Target, profilin from Vespula (possibly a single domain of it): MAMLVGQQPLSAVFKIVTLWVSKEELAKLVQGFAEQDILTSSGVTLAGNRYIYLSGTDRVIRAKLGKVGVHCMKTTQAVVVSLYEDPIQPQQAASVVEKLGDYLVSCGY

Starting binder, a nanobody: EVQLVESGGGLVQAGGSLRLSCVASGIRIEGRALAWYRQPPGNERDWVATIGRKQTDDADSVKGRFTVSRDNAKNTLYLQMNSLEPEDTATYYCWDDDNQIWGQGTLVTVSS

Predicted complex (target, then binder):
């Protein structure tokens, strides 16, 4: 399972950034798409930051720590993780990330 | 239909306390991530506090003064606000991320 991490600035331009996400953090995130209780109980931990689980489906996980929101989308071969910050609204972040995720799926990812 | 209705706002003197309520209908709040936001006059809506299943988090500007909690039996989210300052003057909203629903808001005015 590959991981793509990006950041959405106020201009809504998605930028790829590097986060040092551990194998354990990634494994729990991937498992959480199918078994959300893991994440609702322990939160979503990325690069040592523990985000409060907000909501999710089998393809989408949303979490927040302070003003920083995380929108995660699972594709066929990847997890796209987008960091965003207030005042960017959750729907704006969702739109950008899910369009990227859909594009990756169309490319076989 | 999911609805969130805030109440408990009003005029309070600096240093005072106030407890806001957000009564939910159409959903059960137990285990659900809910949040408080506030919009100061002439400003954008700003995050105040979030309550998750086993976690809470609150903005630095209110840390130690505000406490978010819930009462599952009453299906109600609370925001206990202590040591209020004029800068806390705002319309306070509750937010349900799962349904993407805002409440109508309740005005808090803190006088010096």
């Amino acid at each position: 399972m590959a991981m793509l991490v990006g950041q959405q600035p106020l201009s809504a331009v998605f930028k790829i950034v590097t986060l040092w996400v551990s194998k354990e953090e990634l494994a729990k995130l991937v498992q959480g798409f199918a078994e959300q209780d893991i994440l609702t109980s322990s939160g979503v931990t990325l690069a040592g930051n523990r985000y409060i689980y907000l909501s999710g489906t089998d393809r989408v996980i949303r979490a927040k720590l302070g003003k920083v929101g995380v929108h995660c989308m699972k594709t066929t071969q990847a997890v796209v993780v987008s960091l965003y910050e207030d005042p960017i609204q959750p729907q704006q972040a969702a739109s950008v990330v899910e369009k990227l995720g859909d594009y990756l799926v169309s490319c076989g990812y | 239909e999911v609805q969130l209705v805030e109440s408990g706002g009003g005029l309070v003197q600096a240093g005072g306390s106030l407890r806001l309520s957000c009564v939910a209908s159409g959903i059960r709040i137990e285990g659900r991530a809910l949040a408080w936001y506030r919009q100061p006059p002439g400003n954008e809506r700003d995050w105040v506090a979030t309550i998750g299943r086993k976690q809470t988090d609150d903005a630095d500007s209110v840390k130690g003064r505000f406490t978010v909690s819930r009462d599952n039996a009453k299906n109600t989210l609370y925001l206990q606000m202590n040591s209020l300052e004029p800068e806390d003057t705002a319309t306070y909203y509750c937010w349900d991320d799962d349904n993407q629903i805002w409440g109508q808001g309740t005005l808090v005015t803190v006088s010096s």

The structures and every binding outcome given here come from computation, not from experiment. Residues are numbered sequentially along each chain.

## Design 1: position 57

Asp57 to Ala changes a CDR2 residue whose side chain hydrogen-bonds to the backbone of target Gly66. The substitution is predicted to enhance affinity for the target greatly, and Ala57 enters the reference. Ala57 now rests against target Ile52, and the whole pose shifts: binder Asp97 pairs with Lys64 and Asp98 with Arg62, while Tyr37 loses its hydrogen bond to Lys64. The new salt bridges probably outweigh the lost hydrogen bonds.

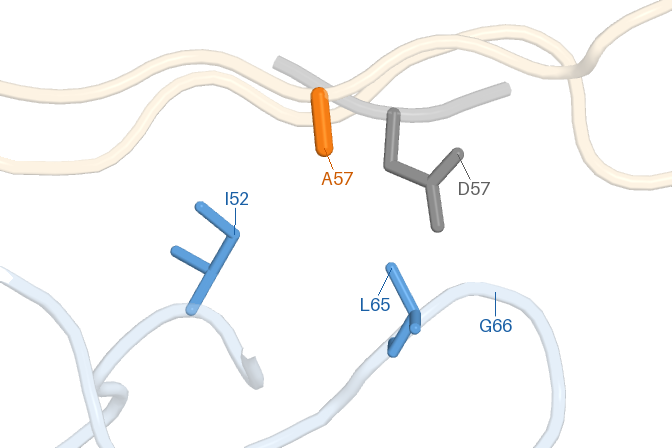
Asp57 to Ala near target Ile52, Leu65 and Gly66, with the old side chain gray, the new one orange and target residues blue. Throughout, dashed lines are the polar contacts of just the one model drawn; the text goes by what most predictions agree on, which may be fewer bonds.

## Design 2: positions 56, 57 and 97

Three replacements come together: Thr56 to Tyr and Ala57 to Met in CDR2, and Asp97 to Leu in CDR3. Thr56 makes only slight contact with the target, Ala57 lies against Ile52, and Asp97 touches Leu54 and forms salt bridges with Arg62 and Lys64. Carrying all three, the binder is predicted to interact far more weakly than the reference, which stands. The model finds no placement it trusts, so there are no new contacts to read. Losing the acid at 97 is a plausible cause, but the edits cannot be separated here.

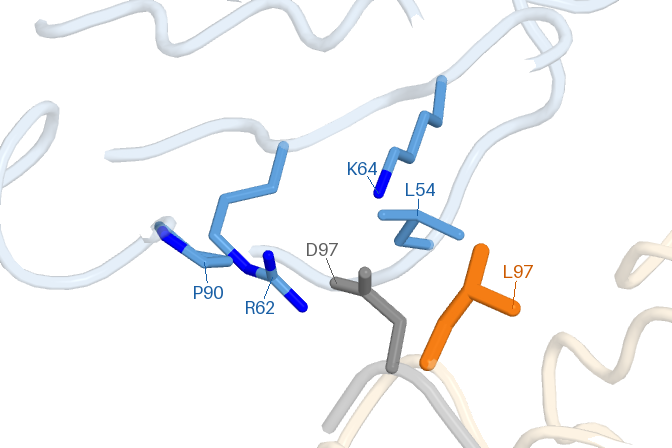
Asp97 to Leu, laid onto the earlier design's pose, with target Leu54, Arg62, Lys64 and Pro90.

## Design 3: positions 53 and 56

In CDR2, Arg53 to Lys is joined by Thr56 to Lys. Arg53 forms a salt bridge with target Asp37 and lies against Thr40; Thr56 sits loosely near Arg50 and Ile52. Given both replacements, the model expects improved binding, and they are carried forward. Lys53 keeps both of the arginine's contacts, and Lys56 only grazes Ile52. The listed contacts do not explain the gain.

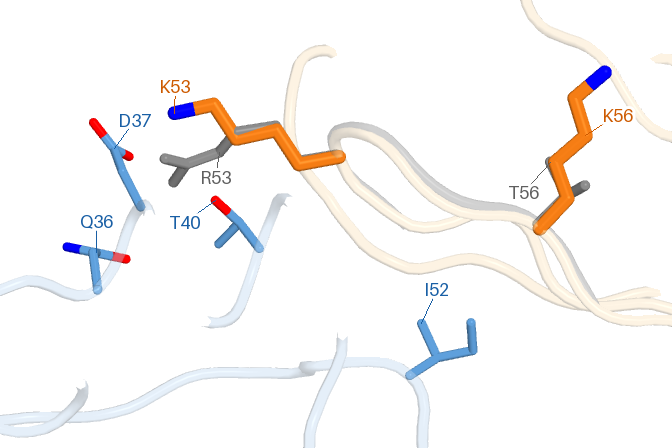
Arg53 to Lys and Thr56 to Lys, with target Gln36, Asp37, Thr40 and Ile52.

## Design 4: position 100

Gln100, in CDR3, rests against target Pro90; the replacement is Gln100 to Glu. If it is made, predicted binding is likely to be comparable, and the reference keeps Gln100. Glu100 touches Pro90 and Gln91, and its side chain hydrogen-bonds to the backbone of Gln91. Binder Trp95 and Asp97 also reach Pro90, but Tyr37 loses Lys67 and Gln55 loses Ile52. Gains and losses may roughly cancel.

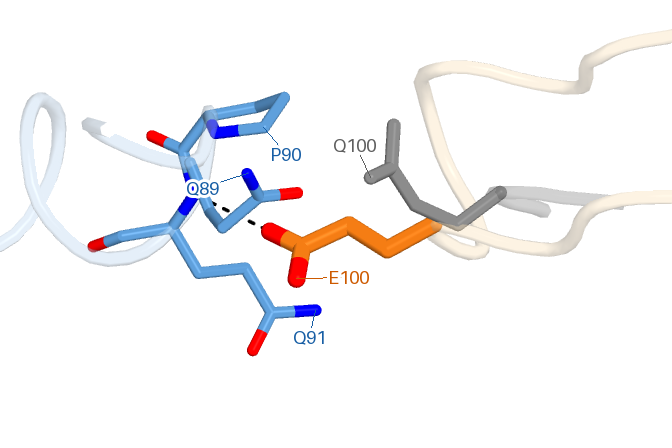
Gln100 to Glu, with target Gln89, Pro90 and Gln91.

## Design 5: positions 55, 57 and 100

Gln100 to Glu returns with two CDR2 replacements, Gln55 to Met and Ala57 to Asp. Gln55 touches target Ser41, Ser42 and Ile52, and its side chain hydrogen-bonds to the backbone of Gly43; Ala57 lies against Ile52. Predicted binding by this variant surpasses that of the reference, so all three are kept. Met55 gives up the hydrogen bond but spreads over Ser41, Ser42, Gly43, Arg50 and Ile52. Asp57 still meets Ile52, and Glu100 again engages Pro90 and Gln91. As Glu100 alone changed little, the benefit probably needs one or both CDR2 edits.

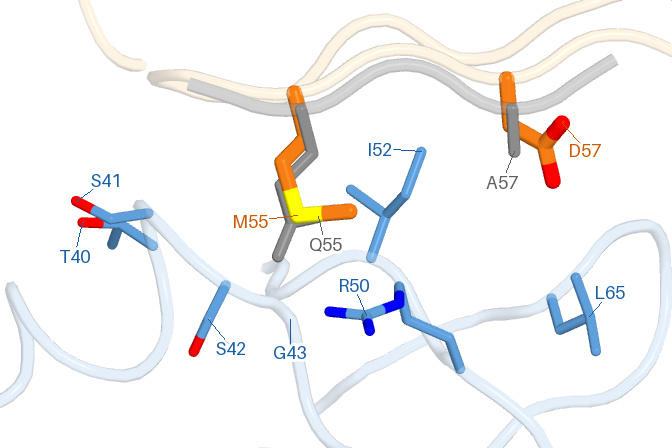
Gln55 to Met and Ala57 to Asp, with target Thr40, Ser41, Ser42, Gly43, Arg50, Ile52 and Leu65.

## Design 6: positions 53, 98 and 100

This design combines Lys53 to Arg, Asp98 to Gly and Glu100 to Gln. Lys53 pairs with target Asp37, Asp98 pairs with Arg62 and hydrogen-bonds to Ser55, and Glu100 holds Pro90 and Gln91. The variant is built from the reference and, toward the target, is predicted to be the weaker binder; the reference stands. The pose shifts. Arg53 hydrogen-bonds to Thr40 and Ser41 instead of pairing with Asp37, and Gly98 and Gln100 make only glancing contacts. The loss of two salt bridges fits the result, without showing which edit matters most.

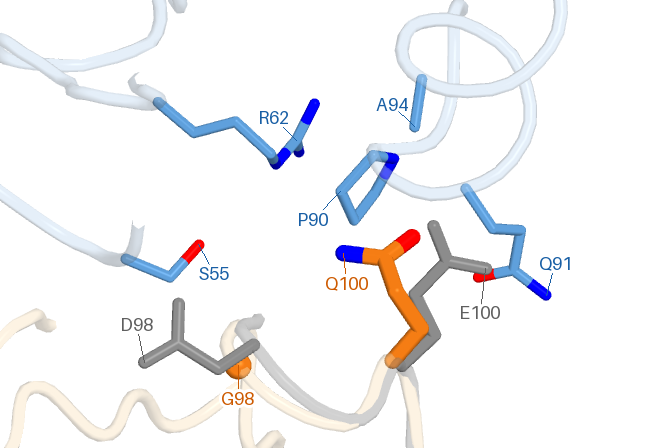
Glu100 to Gln and Asp98 to Gly, the old binder laid onto the new pose, with target Ser55, Arg62, Pro90, Gln91 and Ala94.

## Design 7: positions 33, 52 and 98

The replacements are Ala33 to Glu in CDR1, Gly52 to Thr in CDR2 and Asp98 to Asn in CDR3. Ala33 lies against target Leu54, Gly52 skims Ile52, and Asp98 engages Ser55 and Arg62. Together, the substitutions are predicted to reduce affinity for the target severely, and none is adopted. No reliable pose emerges. A charged Glu33 beside greasy Leu54 is one possible problem among three changes.

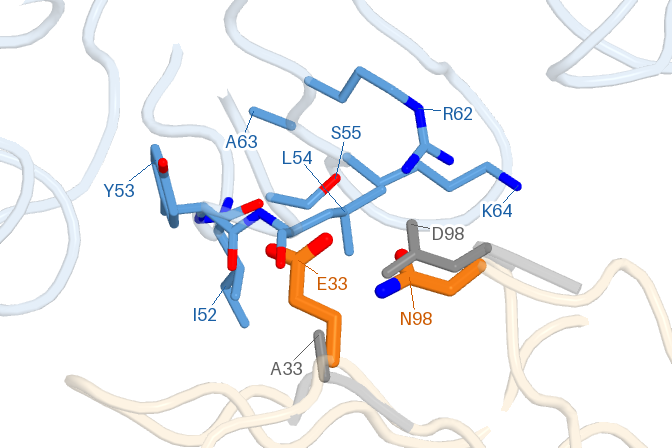
Ala33 to Glu and Asp98 to Asn, laid onto the earlier design's pose, with target Ile52, Tyr53, Leu54, Ser55, Arg62, Ala63 and Lys64.

## Design 8: positions 53 and 98

Lys53 to Leu in CDR2 is paired with Asp98 to Asn in CDR3. The old residues form salt bridges with target Asp37 and Arg62 respectively. Carrying both replacements, the binder is predicted to form a weaker interaction than the reference, which is unchanged. Leu53 still touches Thr40, and Asn98 hydrogen-bonds to Arg62, but neither side chain carries a charge. Losing both charge pairs likely costs binding, in unknown shares.

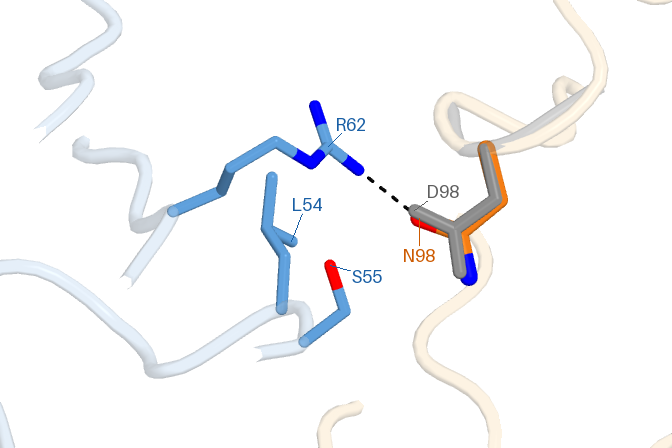
Asp98 to Asn, with target Leu54, Ser55 and Arg62.

## Design 9: position 97

Asp97 to Ile is made alone. The aspartate touches target Leu54, Lys64 and Pro90 and forms salt bridges with Arg62 and Lys64. Given this replacement, the model expects strongly diminished binding, and Asp97 stays. Ile97 keeps only Leu54. Tyr37 gains contact with Asp86, while Met55 and Asp57 lose some of theirs. A greasy side chain cannot replace the acid's charge beside two basic residues, which is the likely reason.

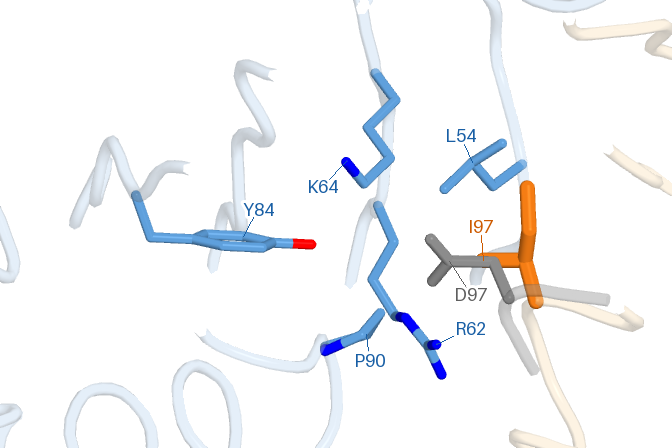
Asp97 to Ile, with target Leu54, Arg62, Lys64, Tyr84 and Pro90.

## Design 10: positions 33, 57 and 97

Ala33 to Gln, Asp57 to Ser and Asp97 to Ser touch all three CDRs. Ala33 lies against target Leu54, Asp57 against Ile52, and Asp97 pairs with Arg62 and Lys64. If these replacements are made, predicted binding is likely to be far poorer; the reference stands. The model gives no dependable pose. Uncharged Ser97 cannot form the salt bridges, a probable contributor, though the other two edits may also matter.

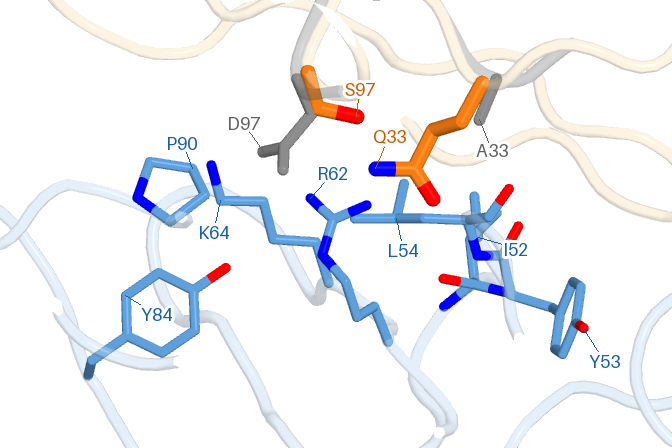
Asp97 to Ser and Ala33 to Gln, laid onto the earlier design's pose, with target Ile52, Tyr53, Leu54, Arg62, Lys64, Tyr84 and Pro90.

## Design 11: positions 53, 54 and 57

Three CDR2 replacements are combined: Lys53 to Tyr, Lys54 to Gly and Asp57 to Glu. Lys53 pairs with target Asp37 and touches Thr40, Lys54 rests against Ser41, and Asp57 against Ile52. Predicted binding by the variant trails that of the reference by a wide margin, and nothing is carried forward. The pose shifts. Binder Tyr53 meets target Thr40 and Tyr53, and its side chain hydrogen-bonds to the backbone of Leu54, but Gly54 and Glu57 make little contact. The missing salt bridge to Asp37 is a likely factor, not an isolated one.

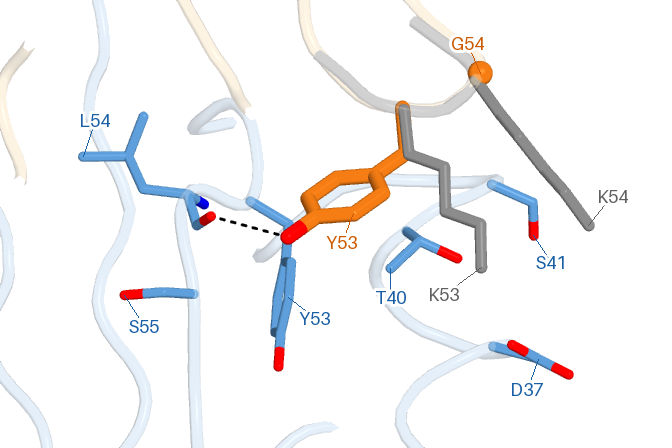
Lys53 to Tyr and Lys54 to Gly, with target Asp37, Thr40, Ser41, Tyr53, Leu54 and Ser55.

## Design 12: positions 33, 50 and 100

The replacements are Ala33 to Gly, Thr50 to Ile and Glu100 to Thr, one in each CDR. Ala33 touches target Leu54, Thr50 touches Ile52, and Glu100 engages Pro90 and Gln91. The variant is built from the reference and is predicted to be the stronger binder, so it becomes the new reference. Gly33 forms a backbone-to-backbone hydrogen bond with Leu54. Ile50 reaches Ile52, Lys64 and Gly66. Thr100 adds Gln89 to its neighbors and keeps a side-chain hydrogen bond to the backbone of Gln91. The larger greasy surface of Ile50 may help, but credit cannot be divided.

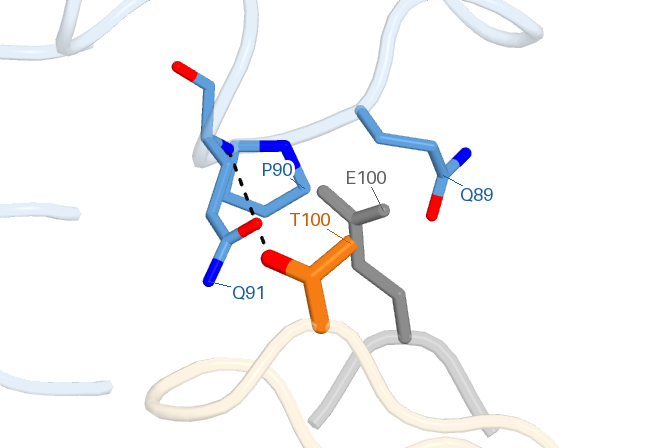
Glu100 to Thr, with target Gln89, Pro90 and Gln91.

## Design 13: positions 33 and 98

Gly33 to Lys is combined with Asp98 to Tyr. Gly33 bonds to the backbone of target Leu54; Asp98 touches Ser55 and holds Arg62 by a salt bridge and a backbone hydrogen bond. The paired substitution is predicted to reduce affinity for the target drastically, and the reference stands. No trustworthy pose results. Lys33 adds bulk and charge where glycine had neither, and Tyr98 removes an acid; either could be responsible.

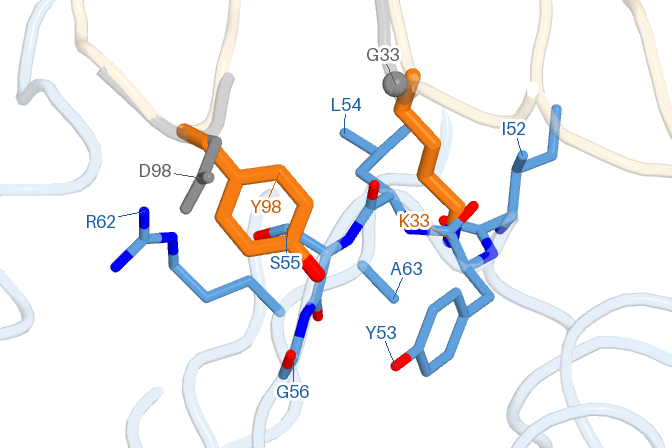
Asp98 to Tyr and Gly33 to Lys, laid onto the earlier design's pose, with target Ile52, Tyr53, Leu54, Ser55, Gly56, Arg62 and Ala63.

## Design 14: positions 33, 50 and 53

Gly33 to Ala, Ile50 to Thr and Lys53 to Arg are made together. The old residues respectively bond to target Leu54, cover Ile52, Lys64 and Gly66, and pair with Asp37. Carrying them, the binder is predicted to interact far more weakly than the reference, which is retained. Ala33 touches Leu54 without the backbone bond, and Thr50 keeps only Ile52. Arg53 preserves both lysine contacts, so the cause more likely lies at 33 or 50.

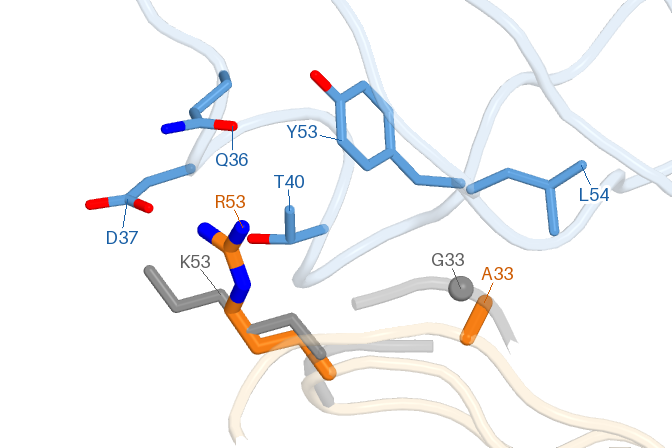
Lys53 to Arg and Gly33 to Ala, with target Gln36, Asp37, Thr40, Tyr53 and Leu54.

## Design 15: positions 33 and 97

Here Gly33 to Ser accompanies Asp97 to Asn. Gly33 bonds to the Leu54 backbone, while Asp97 touches target Leu54, hydrogen-bonds to Ser55 and holds Arg62 by a salt bridge and a backbone hydrogen bond. Given both replacements, the model expects greatly diminished binding, and neither is kept. Ser33 still bonds to the Leu54 backbone, now through its side chain. Asn97 keeps Leu54 and Ser55 but loses Arg62, so the missing charge is the likelier reason.

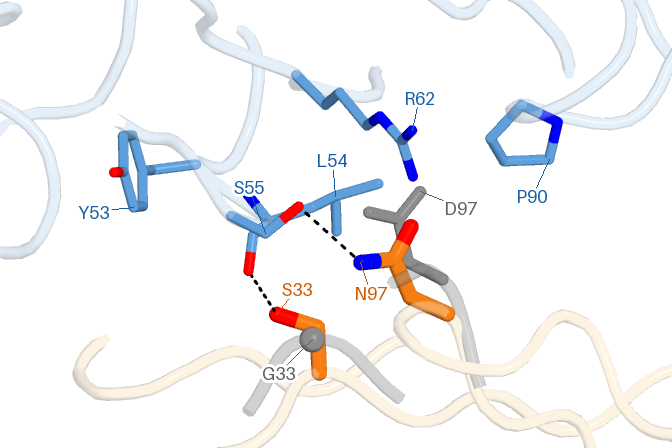
Asp97 to Asn and Gly33 to Ser, with target Tyr53, Leu54, Ser55, Arg62 and Pro90.

## Design 16: positions 52 and 98

Gly52 to Asn in CDR2 joins Asp98 to Tyr in CDR3. Gly52 has only slight contact with the target, whereas Asp98 engages Ser55 and Arg62. If both are made, predicted binding is likely to be poorer, and the reference stands. Asn52 gains contact with Ile52 and a side-chain hydrogen bond to the backbone of target Tyr53. Tyr98 merely brushes Arg62 and Gln91. The lost acid at 98 probably outweighs what Asn52 gains.

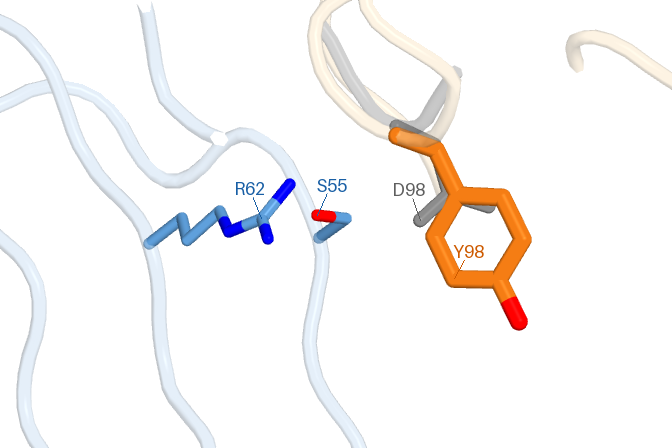
Asp98 to Tyr, with target Ser55 and Arg62.

## Design 17: position 54

Lys54 to Arg is a single CDR2 replacement; the lysine rests against target Ser41. Predicted binding by the variant resembles that of the reference, which keeps Lys54. Arg54 forms a salt bridge with Asp37, hydrogen-bonds to Thr40 and touches Thr40 and Ser41, while binder Trp102 loses its hydrogen bond to Gln89. Since Lys53 already pairs with Asp37, a second positive charge may add little.

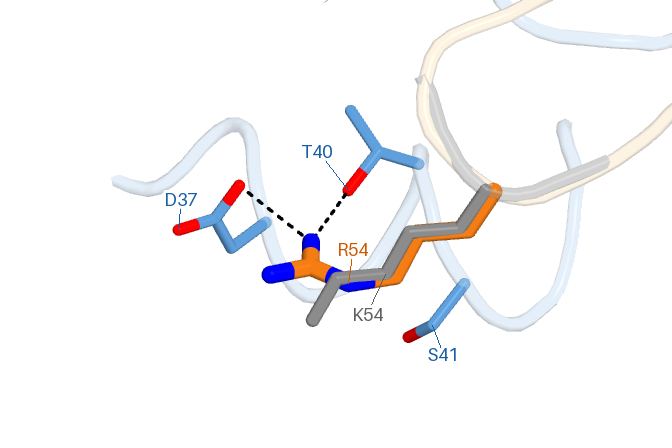
Lys54 to Arg, with target Asp37, Thr40 and Ser41.

## Design 18: positions 50, 97 and 98

Ile50 to Leu is combined with Asp97 to Gln and Asp98 to Phe. Ile50 covers target Ile52, Lys64 and Gly66, and both aspartates pair with Arg62. The variant is built from the reference and is predicted to be the weaker binder, so the reference stands. Leu50 loses Gly66, Gln97 keeps Leu54 and Ser55 and adds Pro90, and Phe98 lies against Arg62. With both acids gone, Arg62 has no salt bridge, a likely but not isolated cause.

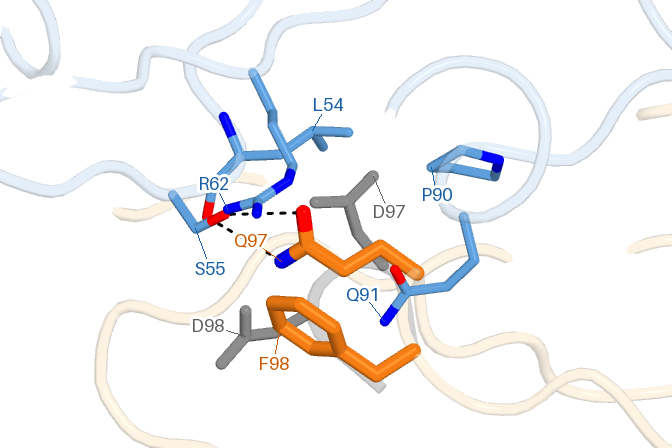
Asp97 to Gln and Asp98 to Phe, with target Leu54, Ser55, Arg62, Pro90 and Gln91.

## Design 19: position 95

Trp95 to Tyr alters a CDR3 residue that covers target Leu54, Lys64 and Pro90 and hydrogen-bonds to Gln89. The substitution is predicted to reduce affinity for the target sharply, and Trp95 remains. Tyr95 only skims Lys64 and Pro90, and Tyr37 loses Asp86. The smaller aromatic side chain probably fills this surface less well.

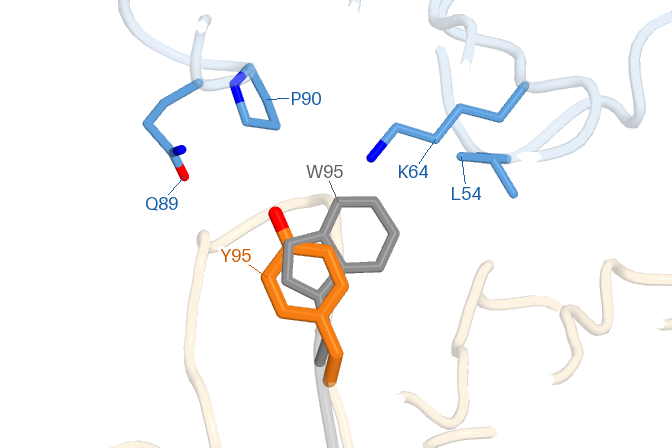
Trp95 to Tyr, with target Leu54, Lys64, Gln89 and Pro90.

## What this target wants from a binder

The overall best is Design 12, predicted to bind far better than the starting binder: EVQLVESGGGLVQAGGSLRLSCVASGIRIEGRGLAWYRQPPGNERDWVAIIGKKMKDDADSVKGRFTVSRDNAKNTLYLQMNSLEPEDTATYYCWDDDNTIWGQGTLVTVSS

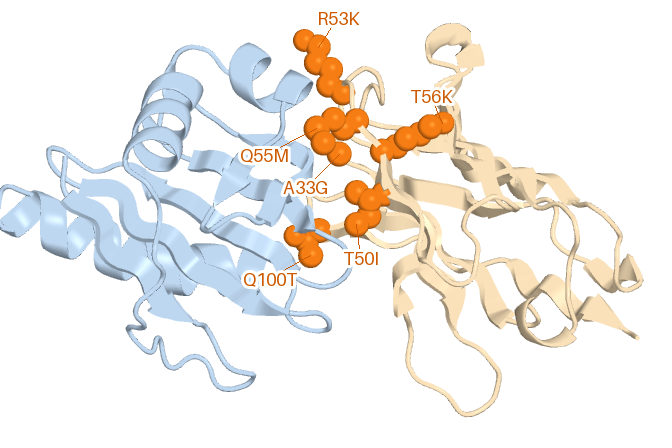
The whole final complex, with the target pale blue, the binder pale orange and the side chains that differ from the start as orange spheres.

The predictions favor a CDR3 that brings negative charge to target Arg62. Position 97 should stay Asp: Ile alone is costly, and Leu, Ser, Asn and Gln all appear in weaker combinations. Asp98 looks similar, since Gly, Asn, Tyr and Phe all accompany losses, but it was never tested alone. Position 95 needs the broad aromatic surface of Trp over Leu54, Lys64 and Pro90; even Tyr falls well short.

In CDR2, position 53 favors a basic side chain facing Asp37. Lys is in the best design, and Leu and Tyr appear only in weaker ones; the choice between Lys and Arg is unresolved. Position 54 accepts Lys or Arg. Ile50 and Met55 arrived in improved combinations and offer greasy surface around Ile52, so they are reasonable choices rather than proven ones. Position 57 depends on context: Ala helped the starting binder, yet Asp returned in a better design.

In CDR1, Gly33 is favored beside Leu54, where larger or charged residues coincide with losses, always alongside other edits. Position 100 is more forgiving: Gln and Glu are nearly equivalent, and Thr serves in the best design. Above all, avoid removing the CDR3 acids or shrinking Trp95.